Interviewer: What is the target, and where does the binder sit?

Designer: The target is a cytosolic protein, or possibly one domain of it. The site is a largely helical surface with a hydrophobic patch, bordered by charged side chains and an acidic loop.

Interviewer: Here is the target sequence: MSLFKNIFGHSETDKMVSKVNWKPLSDLGQLNEIKDLSHEKTVVIFKHSTRCSVSRMVLKQFENEYKLENKLALYFLDLLEHRDISNEIANSFGIVHQSPQLIVIQNGVAVYNASHESIDANDLGRFF

The starting design is this 64-residue minibinder: SNEKIAYKIENIIAIMMQKGRLEAFKEQLIKYKEQGREEEFEALYKQIKGLQKLIRYFKIELAN

This is the structural model for those sequences.
């Protein structure tokens, strides 16, 4: 049992802990970093809308079913906060915007996307 | 706690909304079959299965 678990074993931290290591996508410059990284490691962008019940449900299911740990680089985009980034993703990768939407990027291009209830964490193993 | 109750209420509403979508999709599936639109039928069938899985997932969450 680790010292940190004893110190922070209060339920308050359980609400903030995600099983997925999300990197926030909050700046336009990160899209260039994502394209560069995608030549070394598969990148996944999850586009989420806090106003949409299906988006919240799909996100929760995805987080519980995702089992690839850090084998893929996972980015989280809040659509209400970052409409400019969402627009640039559509333009840069040639993908029609949907919400929620999952996009897989390899070698600087989008190789797969799914939206709404078609998003399934179990489909990502083929991109590892 | 009030947070747990709010979470359950939100999930009940979300499940009700998705059940409504599911029924509309099932009605459309029948229409595609009657029209012989096989490609659209298969695509919608897969979408229905995903939505059913999502609904079942959240029903289990409510039972906990």
């Amino acid at each position: 049992m680790s010292l940190f678990k004893n110190i922070f074993g209060h339920s308050e931290t359980d609400k903030m802990v995600s099983k997925v290591n999300w990197k926030p996508l909050s700046d336009l410059g990160q899209l260039n970093e994502i394209k560069d990284l995608s030549h070394e490691k598969t990148v996944v962008i999850f586009k989420h809308s806090t106003r949409c019940s299906v988006s919240r449900m799909v996100l929760k299911q995805f987080e519980n079913e995702y089992k690839l740990e850090n084998k893929l680089a996972l980015y989280f985009l809040d659509l209400l906060e970052h409409r400019d980034i969402s627009n640039e993703i559509a333009n840069s990768f040639g993908i029609v915007h949907q919400s929620p939407q999952l996009i897989v990027i390899q070698n600087g291009v989008a190789v797969y996307n799914a939206s709404h209830e078609s998003i399934d964490a179990n489909d990502l193993g083929r991109f590892f | 706690s009030n947070e747990k109750i709010a979470y359950k209420i939100e999930n009940i509403i979300a499940i009700m909304m998705q059940k409504g979508r599911l029924e509309a999709f099932k009605e459309q599936l029948i229409k595609y079959k009657e029209q012989g639109r096989e490609e659209e039928f298969e695509a919608l069938y897969k979408q229905i299965k995903g939505l059913q899985k999502l609904i079942r997932y959240f029903k289990i969450e409510l039972a906990n």

How do they meet?

Designer: The binder's second helix lays L54, Y57 and F58 along the target's stretch from M57 to N64, while its first helix contributes A14, Q18 and R21. All structures and outcomes here are computed predictions, with nothing measured experimentally.

Interviewer: The first step makes N11K+M17S in the binder's first helix. What happens?

Designer: N11 has no stable partner, and M17 only grazes target S53. The modelled interface deteriorates, so the start remains the running best. Neither new side chain settles against the target, and the contacts leave the decline unexplained.

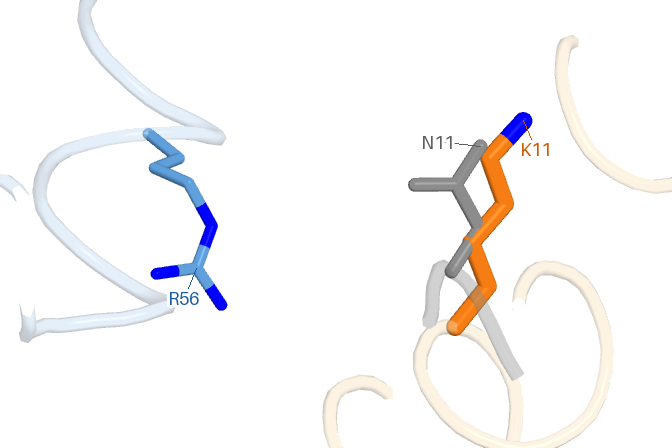
N11K is shown with target R56, the old side chain in gray, the new in orange and the target in blue. Here and below, any dashes link polar atoms that lie close in one sampled model; some don't hold up in repeat predictions, and the text doesn't count them.

Interviewer: What about E10N+K53E+E61D?

Designer: E10 and E61 brush target R56 and K60 respectively, while K53 forms salt bridges with target E65 and D120. The modelled interface improves, making this the running best. D61 rests on target M57 and pairs with K60, N10 has no lasting contact, and E53 sits near the like-charged target E65.

The binder also shifts. Its Y7 gains target R56 and its Y57 gains target M57 and E65, while its A14 and Q18 leave target M57 and its L54 leaves target Q61. The gains may outweigh the repulsion, but no substitution is isolated.

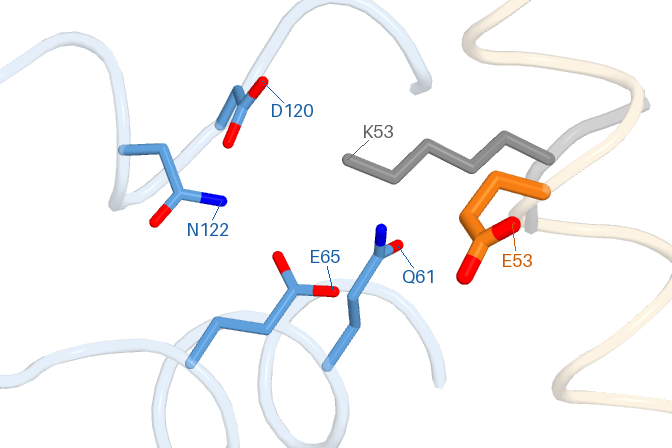
K53E is shown with target Q61, E65, D120 and N122.

Interviewer: With those three carried forward, how does Q47M+F58L fare?

Designer: Q47 hydrogen-bonds to target E117 in the loop, and F58 covers target S53, V54 and M57. The variant is far less likely to bind, by the model, and has no reliable placement. Methionine cannot replace the amide's hydrogen bond, and leucine may cover the patch less fully.

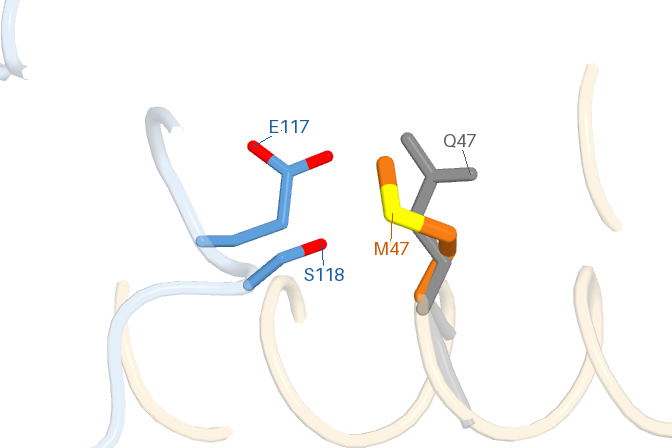
Q47M is overlaid on the earlier pose with target E117 and S118.

Interviewer: And R21Y+L51K+D61A?

Designer: R21 pairs with target E117, L51 leans on that same glutamate, and D61 bridges to target K60. The modelled interface deteriorates sharply, leaving no trustworthy pose. Removing charged partners at both ends of the site is a plausible cause.

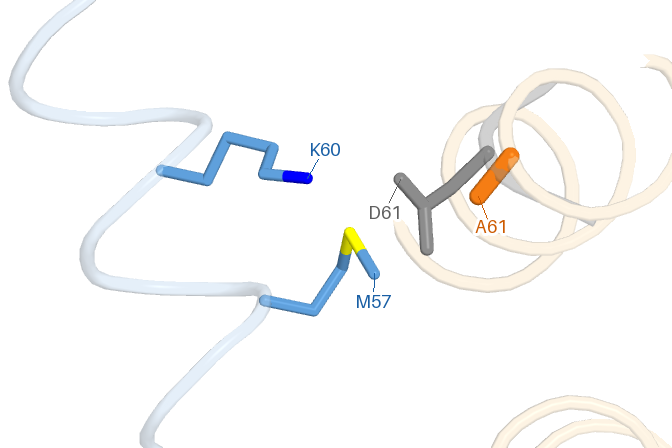
D61A is overlaid on the earlier pose with target M57 and K60.

Interviewer: What does G20E+Q47R+D61E do?

Designer: G20 has no regular target contact, while Q47 and D61 engage target E117 and K60. Binding becomes much less likely, by the model, and the binder's position is uncertain. Arginine and glutamate have suitable charges for those partners, so their extra length may be the difficulty.

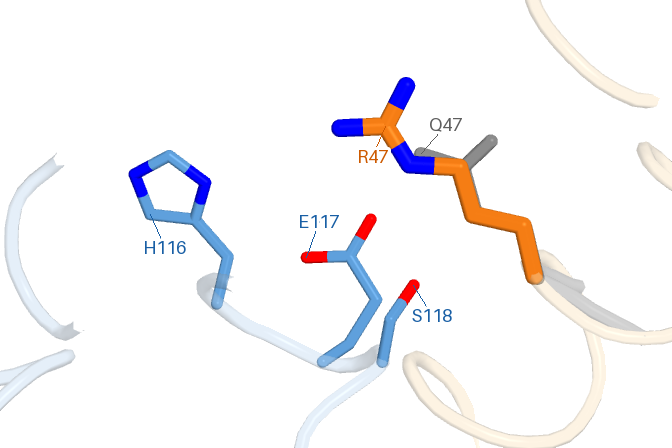
Q47R is overlaid on the earlier pose with target H116, E117 and S118.

Interviewer: How about Y7W+F58S?

Designer: Y7, on the first helix, lies against target R56, and F58 sits on the hydrophobic patch. The modelled interface deteriorates greatly, with no dependable arrangement. Small, polar serine probably leaves the patch uncovered, though the bulkier tryptophan could also interfere.

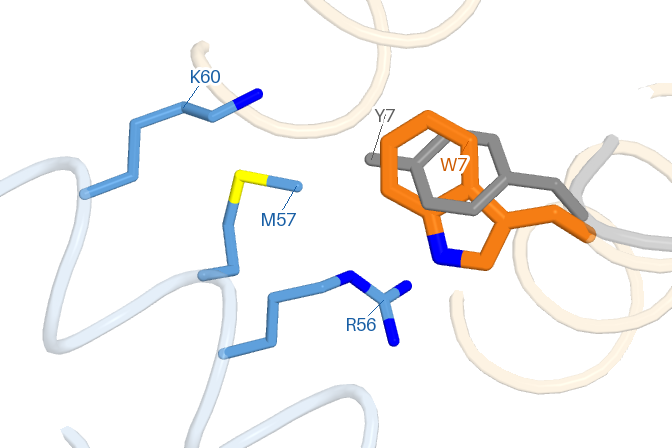
Y7W is overlaid on the earlier pose with target R56, M57 and K60.

Interviewer: What happens with Q47R+D61E, leaving binder G20 alone?

Designer: The contacts at stake again include target E117 and K60. This variant is also far less likely to bind, by the model, and cannot be placed reliably. G20E is therefore unnecessary for the decline, though the other two substitutions remain entangled.

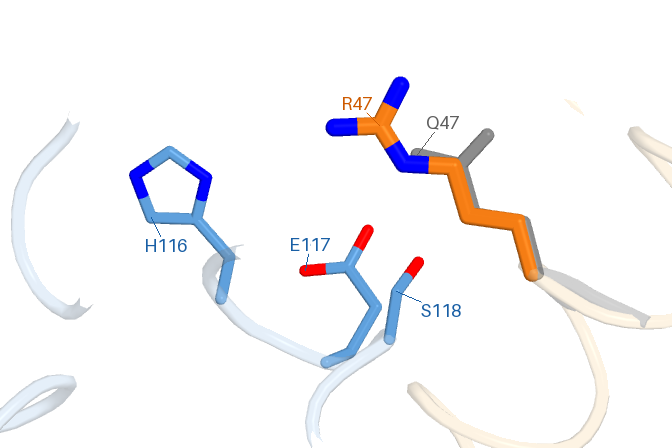
Q47R appears on the earlier pose beside target H116, E117 and S118.

Interviewer: And Y7N+Y57E?

Designer: Y7 touches target R56. Y57 lies across target M57 and Q61 and hydrogen-bonds to N64 and E65. There is a large deterioration in the modelled interface, and no clear pose. Both rings disappear, and the new glutamate may repel target E65.

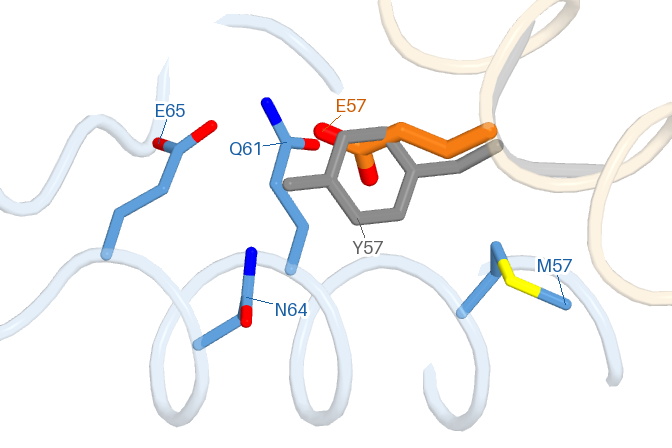
Y57E appears on the earlier pose beside target M57, Q61, N64 and E65.

Interviewer: Where does A14G+L54N+D61T lead?

Designer: A14 skims target S53, L54 nestles against target M57 and V58, and D61 pairs with target K60. By the model, binding is much less likely, with the geometry unresolved. Asparagine probably suits that greasy surface poorly, while threonine lacks the charge and glycine can loosen a helix.

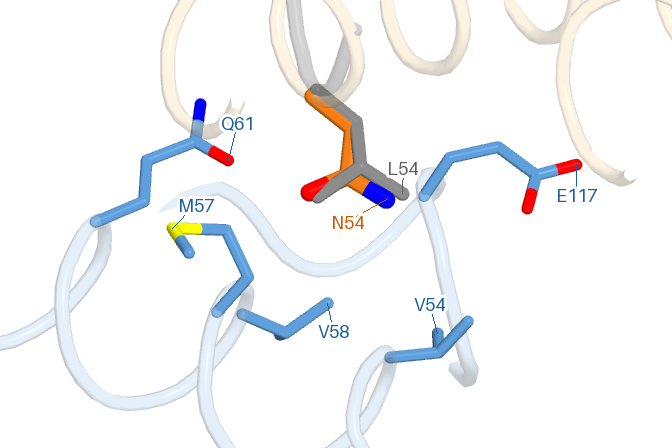
L54N appears on the earlier pose beside target V54, M57, V58, Q61 and E117.

Interviewer: What of Q47L+Y57R+D61M?

Designer: These second-helix residues make polar contacts with target E117, N64, E65 and K60. The modelled interface deteriorates severely, and no convincing complex emerges. Leucine and methionine cannot supply the old polar bonds, and arginine may pack less well than the ring.

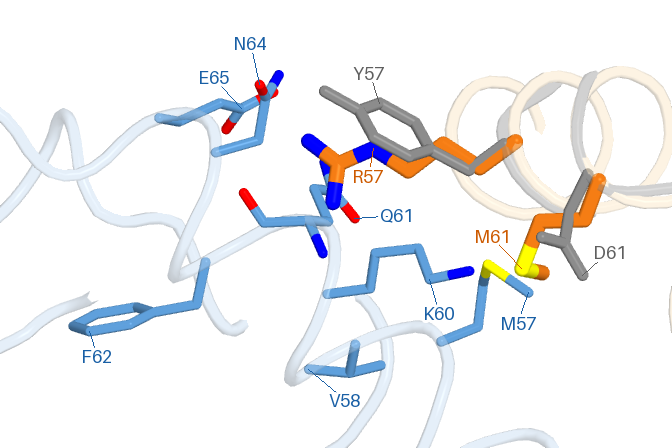
Y57R+D61M appears on the earlier pose beside target M57, K60, Q61, N64 and E65.

Interviewer: How does Q18G+L54M+Y57F compare?

Designer: Q18 just reaches target V54, while L54 and Y57 share target M57. The design is far less likely to bind, by the model, and its placement is doubtful. Phenylalanine keeps the ring but lacks the hydroxyl for hydrogen bonding, which may matter alongside methionine's different shape and glycine's flexibility.

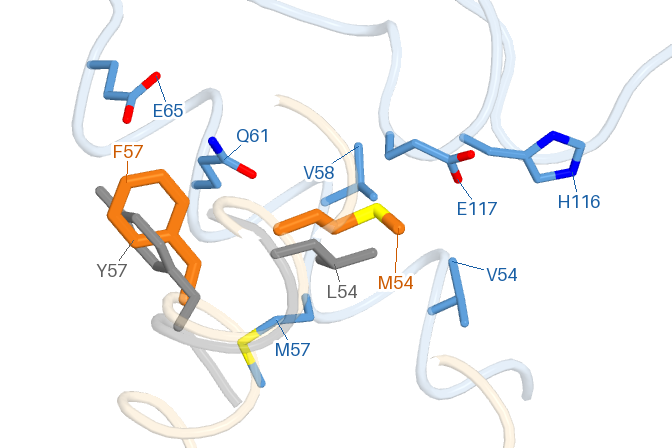
L54M+Y57F is laid onto the earlier pose with target V54, M57, V58, Q61 and E65.

Interviewer: And Q47R+K59Y+D61E?

Designer: K59 has no consistent partner, whereas Q47 and D61 meet target E117 and K60. The modelled interface again deteriorates steeply, without a credible pose. Q47R+D61E already does this by itself, and the added tyrosine offers no rescue.

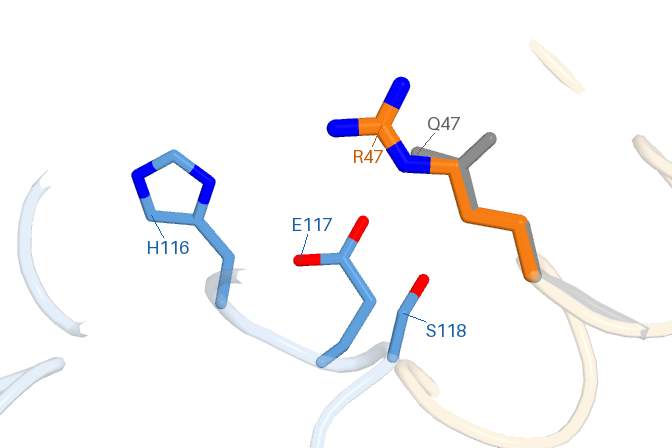
Q47R is laid onto the earlier pose with target H116, E117 and S118.

Interviewer: What follows from R21Y+Y57H+D61R?

Designer: R21 and D61 form salt bridges with target E117 and K60, and Y57 bonds to target N64 and E65. Binding is far less likely, by the model, with no settled orientation. Arginine at binder position 61 could repel target K60, compounding the loss of R21's charge and the smaller ring.

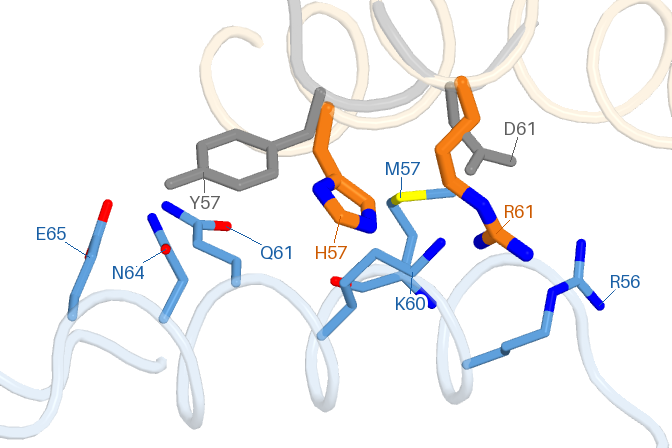
Y57H+D61R is laid onto the earlier pose with target R56, M57, K60, Q61, N64 and E65.

Interviewer: What about G50H+E53H+L54M?

Designer: G50 lightly touches target E117, E53 lies near target E65, and L54 contacts target M57 and V58. The modelled interface deteriorates greatly, and the new contacts are uncertain. Any relief of repulsion may be outweighed by crowding where glycine leaves room, or by altered packing from methionine.

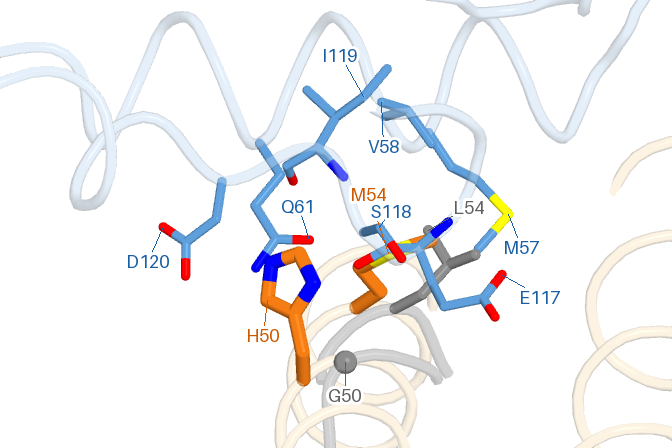
L54M+G50H is shown with target M57, V58, Q61, E117, S118, I119 and D120.

Interviewer: How does Y7R+F58L+D61E turn out?

Designer: Y7 meets target R56, F58 the hydrophobic patch, and D61 target M57 and K60. The result is much less likely to bind, by the model, and lacks a dependable pose. Two arginines facing each other could be responsible, as could reduced coverage of the patch or the longer acid.

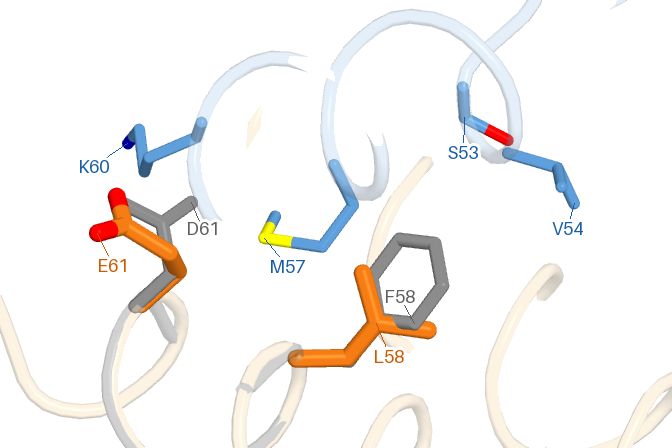
F58L+D61E is superposed on the earlier pose with target S53, V54, M57 and K60.

Interviewer: And N11L+Q47R?

Designer: In the running best, N11 hydrogen-bonds to target R56, and Q47 to target E117. The modelled interface deteriorates sharply, with no reliable fit. Leucine cannot keep its predecessor's bond. Every variant carrying Q47R fares badly, which casts suspicion on it, although it never appears alone.

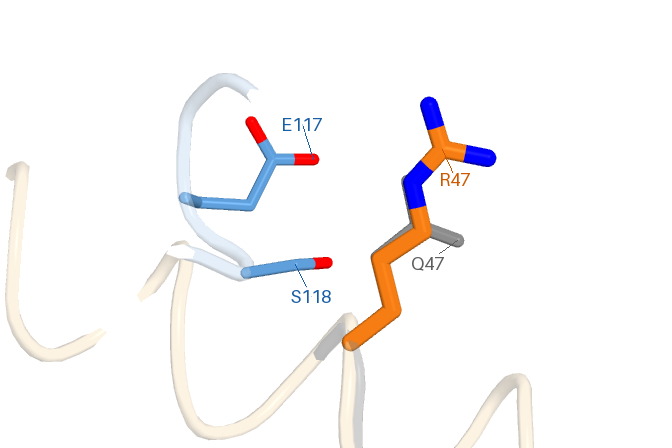
Q47R is superposed on the earlier pose with target E117 and S118.

Interviewer: What does Y45K+E53K do?

Designer: Y45 has no persistent target contact, and E53 faces the negative charge of target E65. The modelled interface improves greatly, and this becomes the running best. The restored K53 forms a salt bridge with target E65 and rests against Q61, while K45 finds no steady partner.

Turning repulsion into attraction is the likely reason, suggesting that the earlier gain comes despite K53E. Still, an indirect contribution from Y45K cannot be excluded.

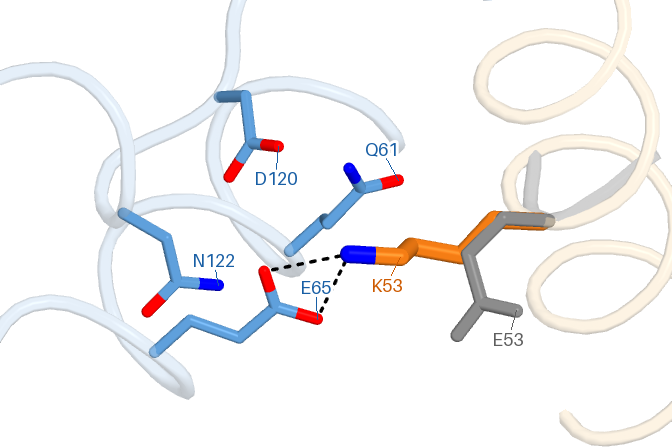
E53K is shown with target Q61, E65, D120 and N122.

Interviewer: With both lysines carried forward, what about Y57F+D61S?

Designer: Y57 hydrogen-bonds to target N64 and E65, and D61 now bridges to both target R56 and K60. The variant is far less likely to bind, by the model. F57 lies against target K60, Q61 and N64 without those hydrogen bonds, and S61 merely grazes target K60.

The binder moves, so its Q18, K53 and L54 regain target M57, D120 and Q61, while its Y7, K53 and F58 lose target R56, Q61 and S53, respectively. The recovered contacts apparently cannot make up for the missing polar bonds.

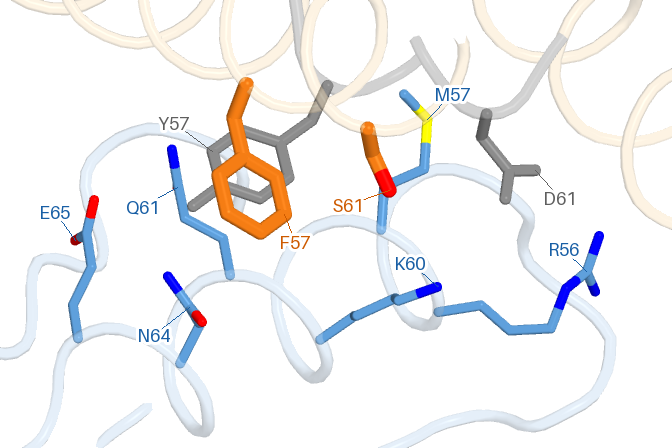
Y57F+D61S is shown with target R56, M57, K60, Q61, N64 and E65.

Interviewer: And K46R+Y57E?

Designer: K46 pairs with target D123, while Y57 spans target M57, Q61, N64 and E65. The modelled interface deteriorates severely, leaving the pose undetermined. Arginine preserves the positive charge, so the likelier cause is trading the ring for an acid near target E65.

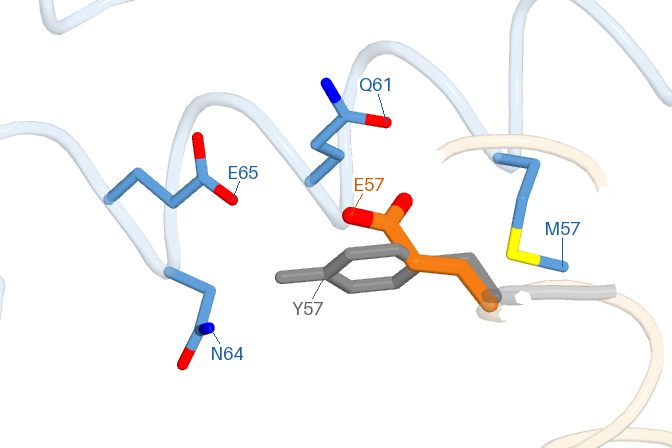
Y57E is superposed on the earlier pose with target M57, Q61, N64 and E65.

Interviewer: Which design is best overall?

Designer: It is the one from the Y45K+E53K step: SNEKIAYKINNIIAIMMQKGRLEAFKEQLIKYKEQGREEEFEALKKQIKGLQKLIRYFKIDLAN

Its net difference from the start is E10N+Y45K+E61D. By the model, it is far more likely to bind than the starting design, and its interface is predicted with confidence.

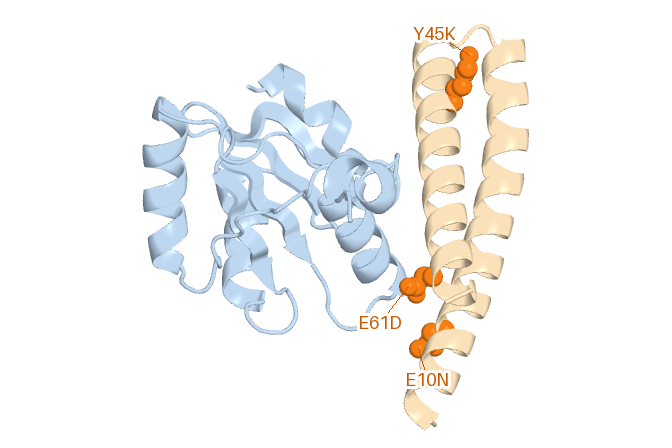
The whole final complex shows the target in pale blue and the binder in pale orange, with side chains that differ from the start as orange spheres.

Interviewer: So what does this target want from a binder?

Designer: The predictions favor a helix with a hydrophobic center, placing binder L54 and F58 over target V54, M57 and V58. Beside them, binder Y57 offers both a ring for packing and hydrogen bonds to target N64 and E65.

Around that center, they favor complementary charges. A short acid at binder position 61 meets target R56 and K60, and lysines at binder positions 53 and 46 meet target E65 and D123. Target E117 takes a salt bridge from binder R21, a hydrogen bond from Q47 and packing from L51, while binder Y7 and N11 hydrogen-bond to target R56.

They disfavor shrinking the central aromatics, making the hydrophobic center polar, removing hydrogen-bonding groups and putting like charges together. Even a suitable charge on a longer side chain may not fit. Because the substitutions come in groups, the support is firmer for this overall pattern than for any single residue.